Designing an antibody Fv against the bacterial RNA-binding protein KhpA

Target sequence: MKDLVEFIAKSLVDHPEEVRVDEVRRGEATVVELRVAPDDLGRVIGRQGRTARAMRNLIAAAERGGSRTILDILD

Starting design: VH: QVQLKQSGPGLVQPGGSLSITCTVSGFSVSDSATHWVRQSPGKGLEWLGVIRLVDKTRYNTPFTSRLSINKDNSKSQVFFKMNSLQSNDTAIYYCAREDEGGISYFAYWGQGTLVTVSA VL: DIQMTQSPVILSVSPGERVSFSCRASQSVQDLLHWYQQRTNGSPRLLIKYADDLESGIPSRFSGSGSGTDFTLSINSVESEDIADYYCQQSIRSPYTFGAGTKLELK

Co-folded model of the target and the binder:
């Protein structure tokens, strides 16, 4: 999941070198933390949050088992 | 349906401490960030801090030395503690929850806890 | 910190009128601007997210517009249950900041 999120985020932003993705296991779920440059936050979220929602949908579709992955977009 | 219930109102003496428990139902505490916001006549709505999904916290700068936010995922509870209260800390304190992680608009609010700091 | 300035302080209108609430940010917040309603003795209630996205369950008479630094909340036909305080809030950068609010009154 980390690599998928990183790839998508780098494709969306003006400053791909500032993209940081961390993956943290929390019980039955995995949290993927995404950080981008301050000016890029809107590009990752998208109008009405549609880009962020699309990323969450792709993560859900790409999951390979009963594991749950949660995308946390940080400022 | 998501609900946030806060522990009841408090009367605090100057220099005292404030503790509020926010109990979350209809959503897992581990699935979204919980923020704390207060409302006072002097400063209006003021963001105080957040605990993220992985227990990382961030506090508004004036509160960093006296604010602590913790949670217990197994009890679906978030704990707010603030020390060294003075009269200008009199306010209604809210817990509030993001809709999805990383987008800090507050779709769900607790009922509020009135905290009065009396001289 | 990003300052959010709301105007006017008070709006007094008759039922059925259209009203607009202004919110200005001290620097660009892109479309990460959200609107809340607060009735007397109530908690804030999310109305609009992302400047113009109406929250589920909010009446369609509410709408939002703007981007960058200048934002508007509108009610196209005010009803008596709309008597409340209205706040804008930015989420582009912590600390997340609110405007001082606009009070809506009916005459």
């Amino acid at each position: 999941m980390k690599d998928l999120v990183e790839f998508i985020a780098k494709s969306l932003v003006d400053h791909p070198e500032e993209v940081r993705v961390d993956e943290v296991r929390r019980g039955e779920a995995t949290v993927v933390e995404l950080r981008v440059a301050p000016d890029d936050l809107g590009r990752v979220i998208g109008r009405q949050g549609r880009t962020a929602r699309a990323m969450r949908n792709l993560i859900a579709a790409a999951e390979r088992g009963g594991s749950r992955t949660i995308l946390d977009i940080l400022d | 349906q998501v609900q946030l219930k806060q522990s009841g109102p408090g009367l605090v003496q100057p220099g005292g401490s404030l503790s509020i428990t926010c109990t979350v139902s209809g959503f897992s505490v581990s699935d979204s960030a919980t923020h704390w916001v207060r409302q006072s006549p002097g400063k209006g709505l003021e963001w105080l801090g957040v605990i993220r999904l992985v227990d990382k916290t961030r506090y508004n700068t004036p509160f960093t030395s006296r604010l602590s936010i913790n949670k217990d995922n197994s009890k679906s509870q978030v704990f707010f503690k603030m020390n060294s209260l003075q009269s200008n800390d009199t306010a209604i304190y809210y817990c509030a929850r993001e809709d999805e992680g990383g987008i800090s608009y507050f779709a769900y609010w607790g009922q509020g806890t009135l905290v009065t700091v009396s001289a | 910190d990003i300052q959010m300035t709301q105007s006017p302080v008070i709006l007094s209108v008759s039922p059925g009128e259209r009203v607009s609430f202004s919110c200005r940010a001290s620097q660009s917040v892109q479309d990460l601007l959200h609107w809340y309603q607060q009735r007397t003795n109530g908690s804030p209630r999310l109305l609009i997210k992302y400047a113009d996205d109406l929250e589920s369950g909010i009446p369609s008479r509410f709408s939002g517009s703007g981007s960058g630094t200048d934002f508007t909340l509108s009610i196209n036909s005010v009803e008596s249950e709309d008597i409340a305080d209205y706040y804008c809030q930015q989420s582009i950068r912590s600390p997340y900041t609110f405007g001082a609010g606009t009070k809506l009154e009916l005459k």

The starting design lay across two surfaces of KhpA. Heavy CDR-H2 rested on the target's strands, pairing charges with R26, E33 and D72, while CDR-H3 reached target R56 and I45. The light chain covered the target's helix around G42, the following G46 to G49 loop, and terminal D75. Residues are numbered sequentially along each chain. All structures and binding changes were computed by prediction, with nothing measured in the lab.

Trial 1. Light Y50R replaced a CDR-L2 tyrosine that lay against target I45, Q48 and G49. Computed binding went down sharply. Arginine hydrogen-bonded to the backbone of target G46 but gave up the packing, suggesting that this glycine-rich loop suited a broad ring better than a flexible, charged chain.

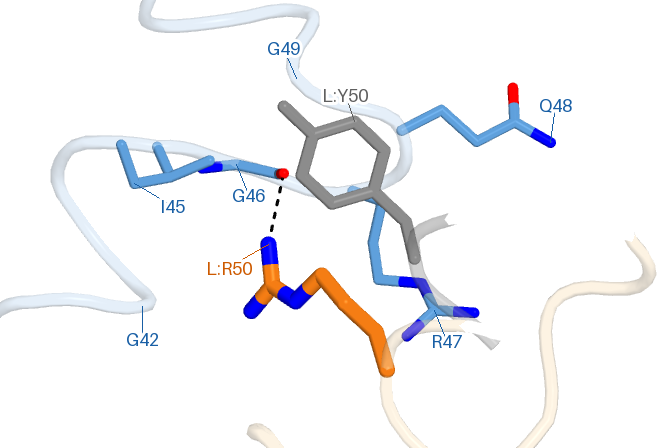
Light Y50R beside target I45 and G46 to G49, with the old side chain gray, the new one orange and target residues blue. Throughout, dashed lines are the polar contacts of just the one model drawn; only those that persist from model to model count as bonds in the text.

Trial 2. Heavy D31I removed a CDR-H1 salt bridge to target R68. Computed binding held level. Isoleucine leaned against target I70, so a nonpolar contact apparently compensated for the charge pair. The running best kept aspartate.

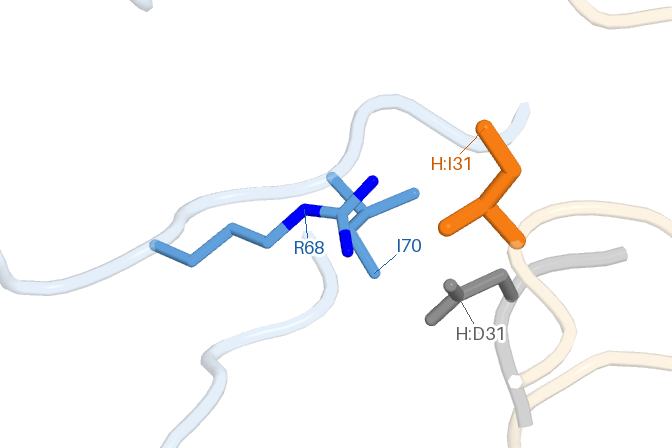
Heavy D31I with target R68 and I70.

Trial 3. Heavy G102L added a side chain in CDR-H3, where the backbone had hydrogen-bonded to target D72. Expected affinity was about the same, and glycine stayed. Leucine met target A52 and R56, but the backbone bond disappeared, perhaps cancelling the benefit.

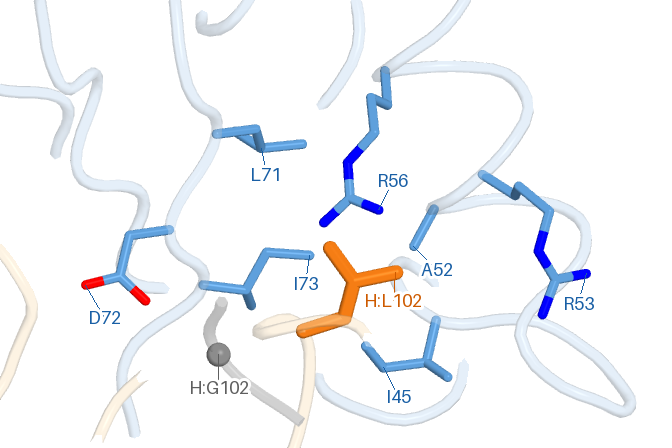
Heavy G102L among target A52, R56 and D72.

Trial 4. Light L32N put a polar residue in place of a CDR-L1 leucine touching target L41 and I45. Computed binding hardly moved. Asparagine only grazed I45, which suggested that leucine had contributed little, or that rearranged hydrogen bonds nearby made up the loss. It was not adopted.

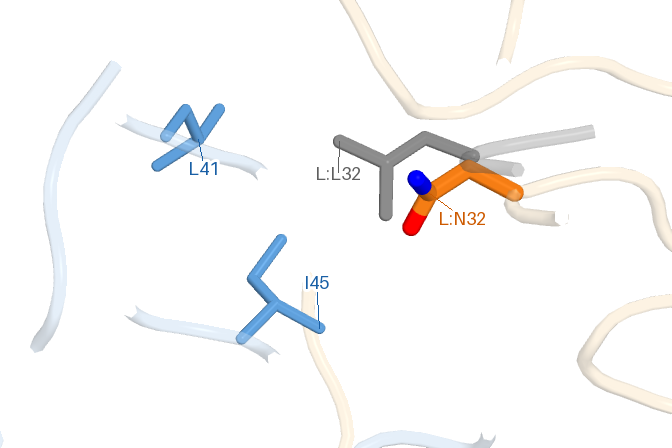
Light L32N near target L41 and I45.

Trial 5. Light D53G removed a CDR-L2 side chain resting against target Q48. Predicted affinity was essentially unchanged. Glycine scarcely reached Q48, so that contact seemed dispensable. The starting design remained the running best.

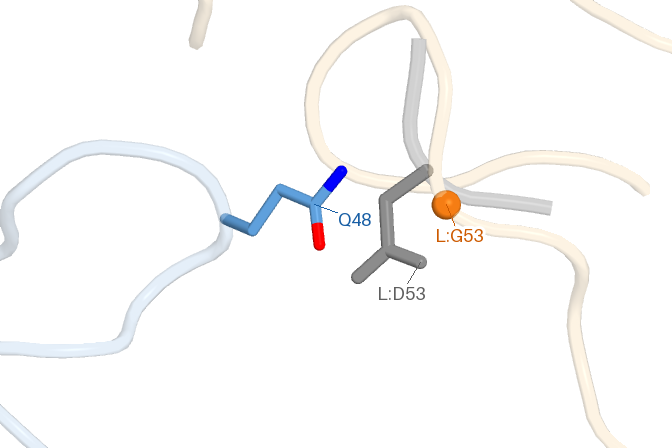
Light D53G beside target Q48.

Trial 6. Heavy R52K altered the CDR-H2 arginine that formed a salt bridge with target D72 and lay against L74. The substitution was expected to reduce affinity greatly. Lysine kept both interactions, so the contacts did not explain the drop. Possibly arginine's flat end fitted the strand better than lysine's narrow tip.

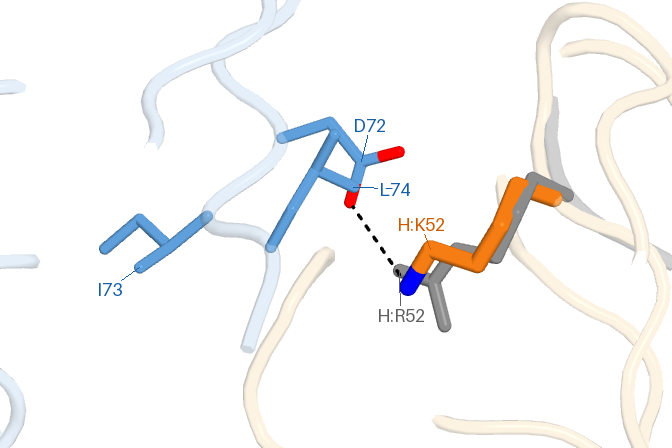
Heavy R52K over target D72, I73 and L74.

Trial 7. Heavy V54A shortened a CDR-H2 residue that touched target V24, R26 and V31. Computed binding went up, making this the running best. Alanine still met both valines and kept a backbone hydrogen bond to R26. Farther away, light R93 paired with target D39 and light D31 bonded to the Q48 backbone, while light Q30 lost its hydrogen bonds. Less bulk may have let the whole Fv settle differently.

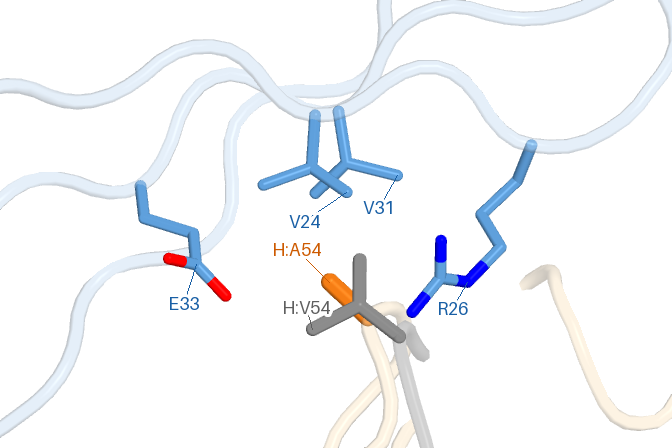
Heavy V54A against target V24, R26 and V31.

Trial 8. Light L32F enlarged a leucine that now contacted only target I45. This was expected to enhance affinity and was carried forward. Phenylalanine spread across target G42, I45 and G46, although light D52 lost its salt bridge to target R47. Glycines leave backbone exposed, and the ring probably covered that flat patch as neither leucine nor asparagine could.

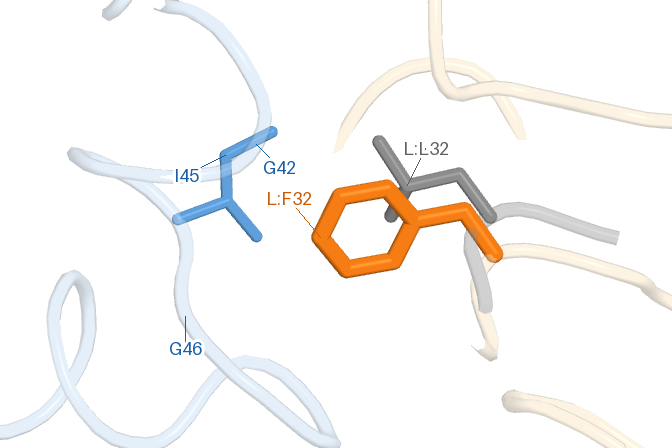
Light L32F with target G42, I45 and G46.

Trial 9. Heavy R52Y + heavy I103S + light Y96K changed the arginine at target D72 and L74, a CDR-H3 isoleucine against target I45 and I73, and a CDR-L3 tyrosine hydrogen-bonded to target D75. Computed binding went up, and all three entered the running best. Heavy Y52 retained the packing and hydrogen-bonded to D75, light K96 formed a salt bridge with D75, and heavy S103 made no lasting contact. Better engagement of the target's acidic end was a plausible reason, but no single substitution could be credited.

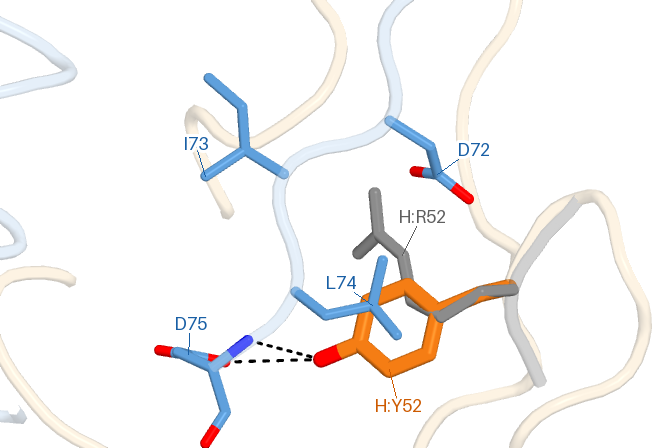
Heavy R52Y beside target D72, L74 and D75.

Trial 10. Heavy Y52R + light Q30N + light K96Y reverted two residues holding target D75 and shortened a CDR-L1 glutamine that brushed target G42. The combination was expected to reduce affinity and was set aside. Heavy R52 paired with target D72 again, light N30 remained marginal, and light Y96 offered D75 only a hydrogen bond. A looser hold on D75 may have been responsible.

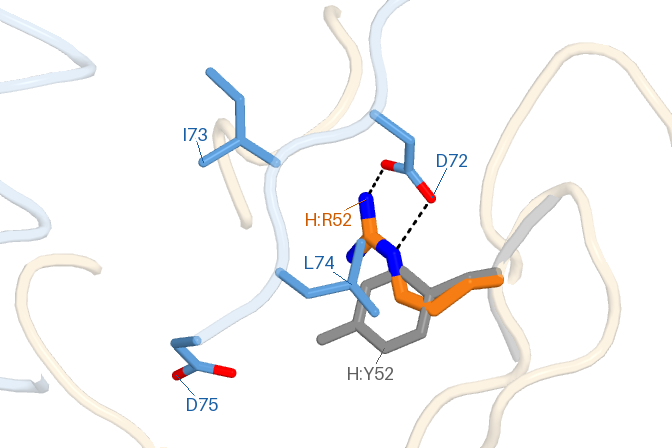
Heavy Y52R with target D72, L74 and D75.

Trial 11. Heavy L53I reshaped a CDR-H2 leucine nestled against target V31, I70 and D72. Computed binding stayed about level, and leucine was retained. Isoleucine lost I70 but kept the other contacts, including a backbone hydrogen bond to D72. This largely nonpolar patch seemed to accept either shape.

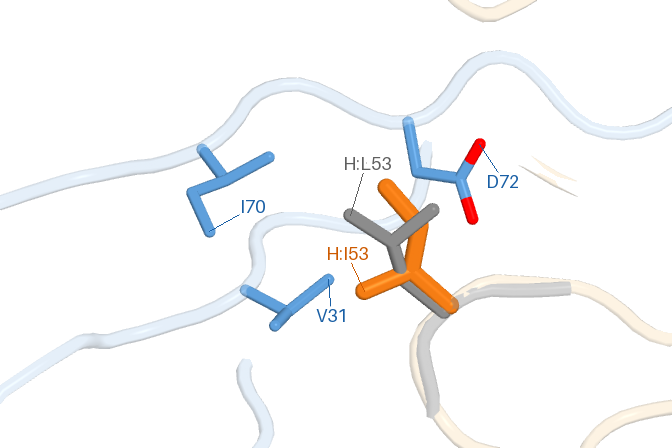
Heavy L53I among target V31, I70 and D72.

Trial 12. Heavy L53R + heavy E100N + light F32M changed that same leucine, a CDR-H3 glutamate paired with target R53, and the ring over target G42, I45 and G46. Computed binding went down steeply. The complex could not be placed reliably, leaving the new contacts unknown. A charge among nonpolar residues, a lost salt bridge or the missing ring could each have contributed.

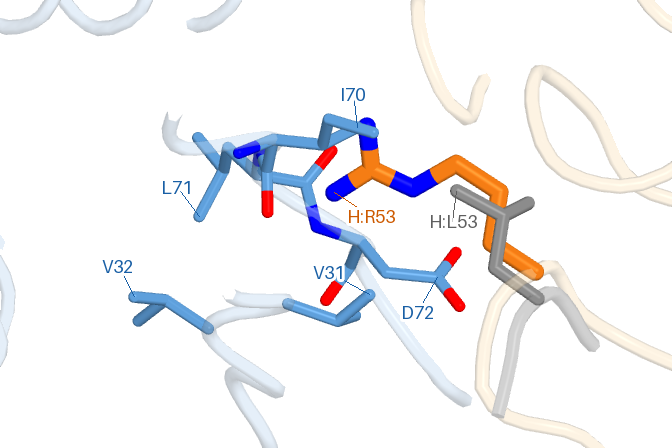
Heavy L53R laid onto the earlier design's pose, near target V31, I70 and D72.

Trial 13. Light Y50W enlarged the ring lying against target Q48 and G49. Expected affinity changed little, so tyrosine stayed. Tryptophan preserved that packing, reached target I45 and hydrogen-bonded to the Q48 backbone. Set beside the arginine result, this suggested that an aromatic face mattered more than extra contacts.

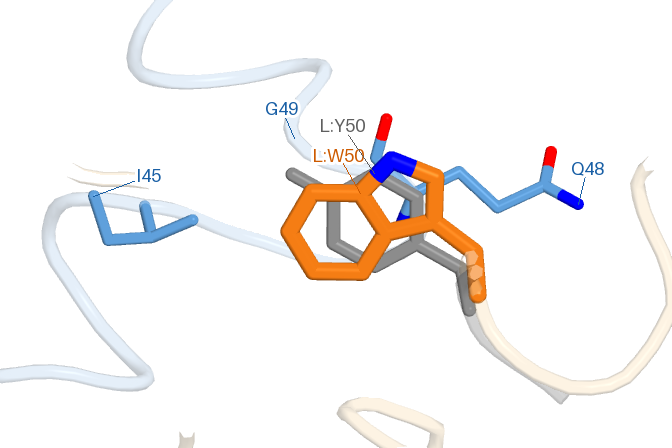
Light Y50W against target I45, Q48 and G49.

Trial 14. Light I92V trimmed a CDR-L3 residue that only skimmed target P38, L41 and G42. Computed binding was much the same. Valine still brushed P38 and L41, consistent with a peripheral position, and the running best stood.

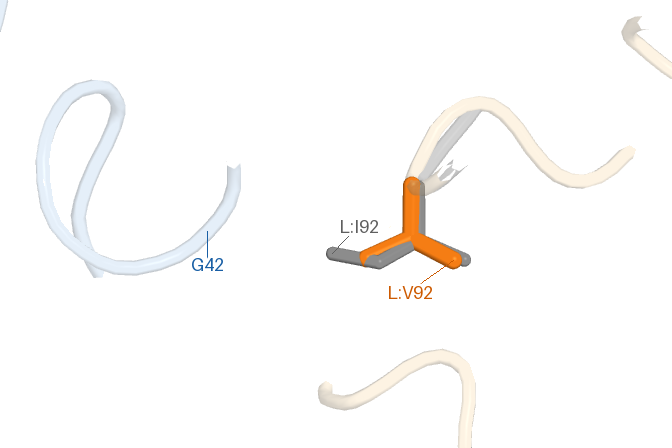
Light I92V near target G42.

Trial 15. Heavy R58Y replaced a CDR-H2 arginine that lay along target D75 and hydrogen-bonded to its backbone. A large reduction in affinity was predicted. Tyrosine found no stable contact with the target. Arginine's reach and positive charge probably suited the acidic chain end in a way the stiff, neutral ring did not.

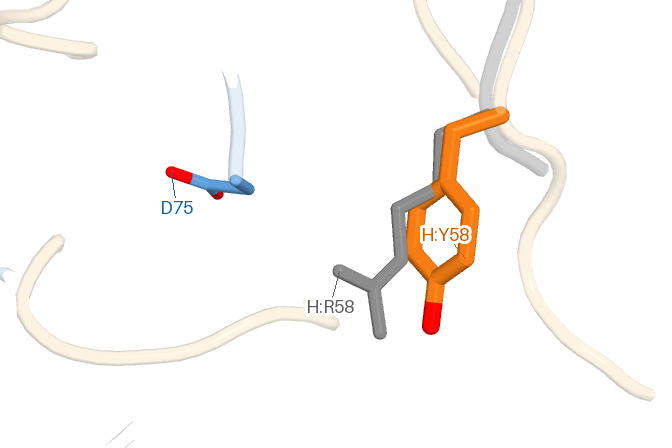
Heavy R58Y beside target D75.

Trial 16. Heavy Y52R, this time alone, removed the tyrosine that touched target D72 and L74 and hydrogen-bonded to D75. Computed binding showed no clear change, and tyrosine was kept. Arginine preserved the packing and regained the D72 salt bridge, apparently an even trade. This pointed to light K96Y as a likely cause of the loss in trial 10, although light Q30N or a combined effect could not be excluded.

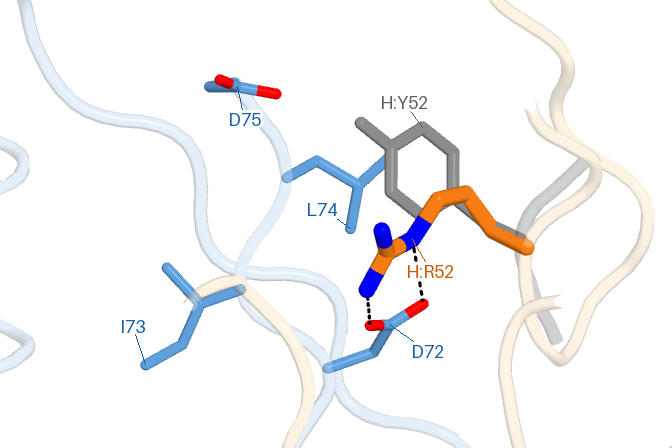
Heavy Y52R over target D72, L74 and D75.

Trial 17. Heavy D55A + light Y50V + light I92S changed a CDR-H2 aspartate paired with target R26, the ring on target Q48 and G49, and the isoleucine skimming the target's helix. Computed binding went far down. Alanine lost the salt bridge, valine touched only Q48, and serine stayed peripheral. Losing the ring fitted the earlier pattern at light 50, but the effects could not be separated.

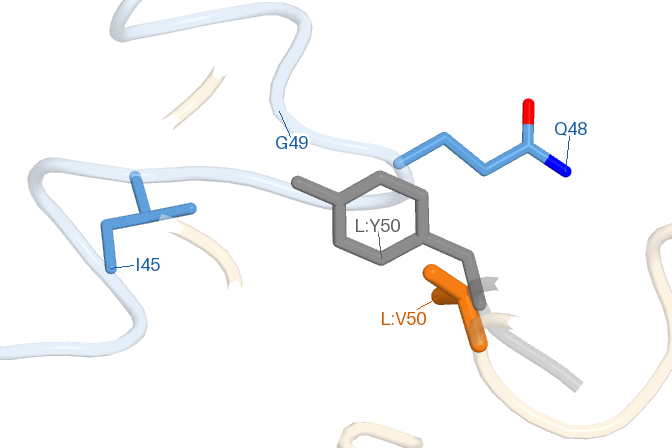
Light Y50V near target I45, Q48 and G49.

The best design overall came from trial 9 and carried heavy R52Y + V54A + I103S with light L32F + Y96K. Its interface was modelled confidently, and its predicted binding was far better than the starting design's.

Final design: VH: QVQLKQSGPGLVQPGGSLSITCTVSGFSVSDSATHWVRQSPGKGLEWLGVIYLADKTRYNTPFTSRLSINKDNSKSQVFFKMNSLQSNDTAIYYCAREDEGGSSYFAYWGQGTLVTVSA VL: DIQMTQSPVILSVSPGERVSFSCRASQSVQDFLHWYQQRTNGSPRLLIKYADDLESGIPSRFSGSGSGTDFTLSINSVESEDIADYYCQQSIRSPKTFGAGTKLELK

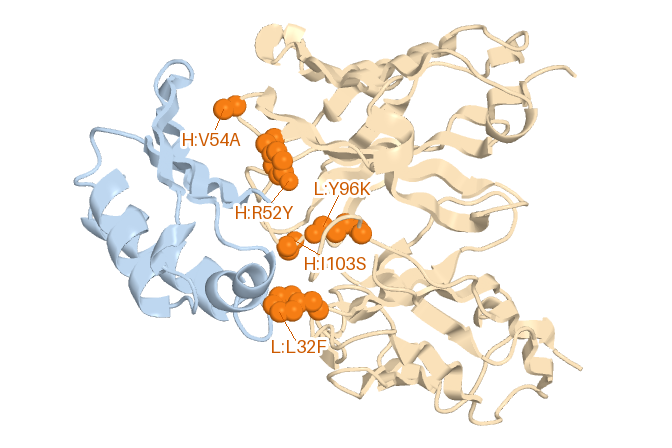
The whole final complex, with the target pale blue, the binder pale orange and side chains that differ from the start as orange spheres.

Against KhpA, the predictions favored aromatic cover for the glycine-rich stretch from target G42 to G49: phenylalanine at light 32, and tyrosine or tryptophan at light 50. On the target's strands they favored a small alanine at heavy 54, leucine or isoleucine at heavy 53, and arginine or tyrosine at heavy 52. Target D75 was best served by arginine at heavy 58 and probably lysine at light 96, though the latter was never tested alone.

Salt bridges from heavy D55 to target R26, heavy K56 to target E33, heavy E100 to target R53 and light R93 to target D39 completed the modelled interface, but their individual worth was unresolved. Heavy 31 and 102 and light 53 and 92 tolerated the single substitutions tried. The clearest things to avoid were arginine at light 50, lysine at heavy 52, tyrosine at heavy 58, and combinations that removed an aromatic ring and a salt bridge together.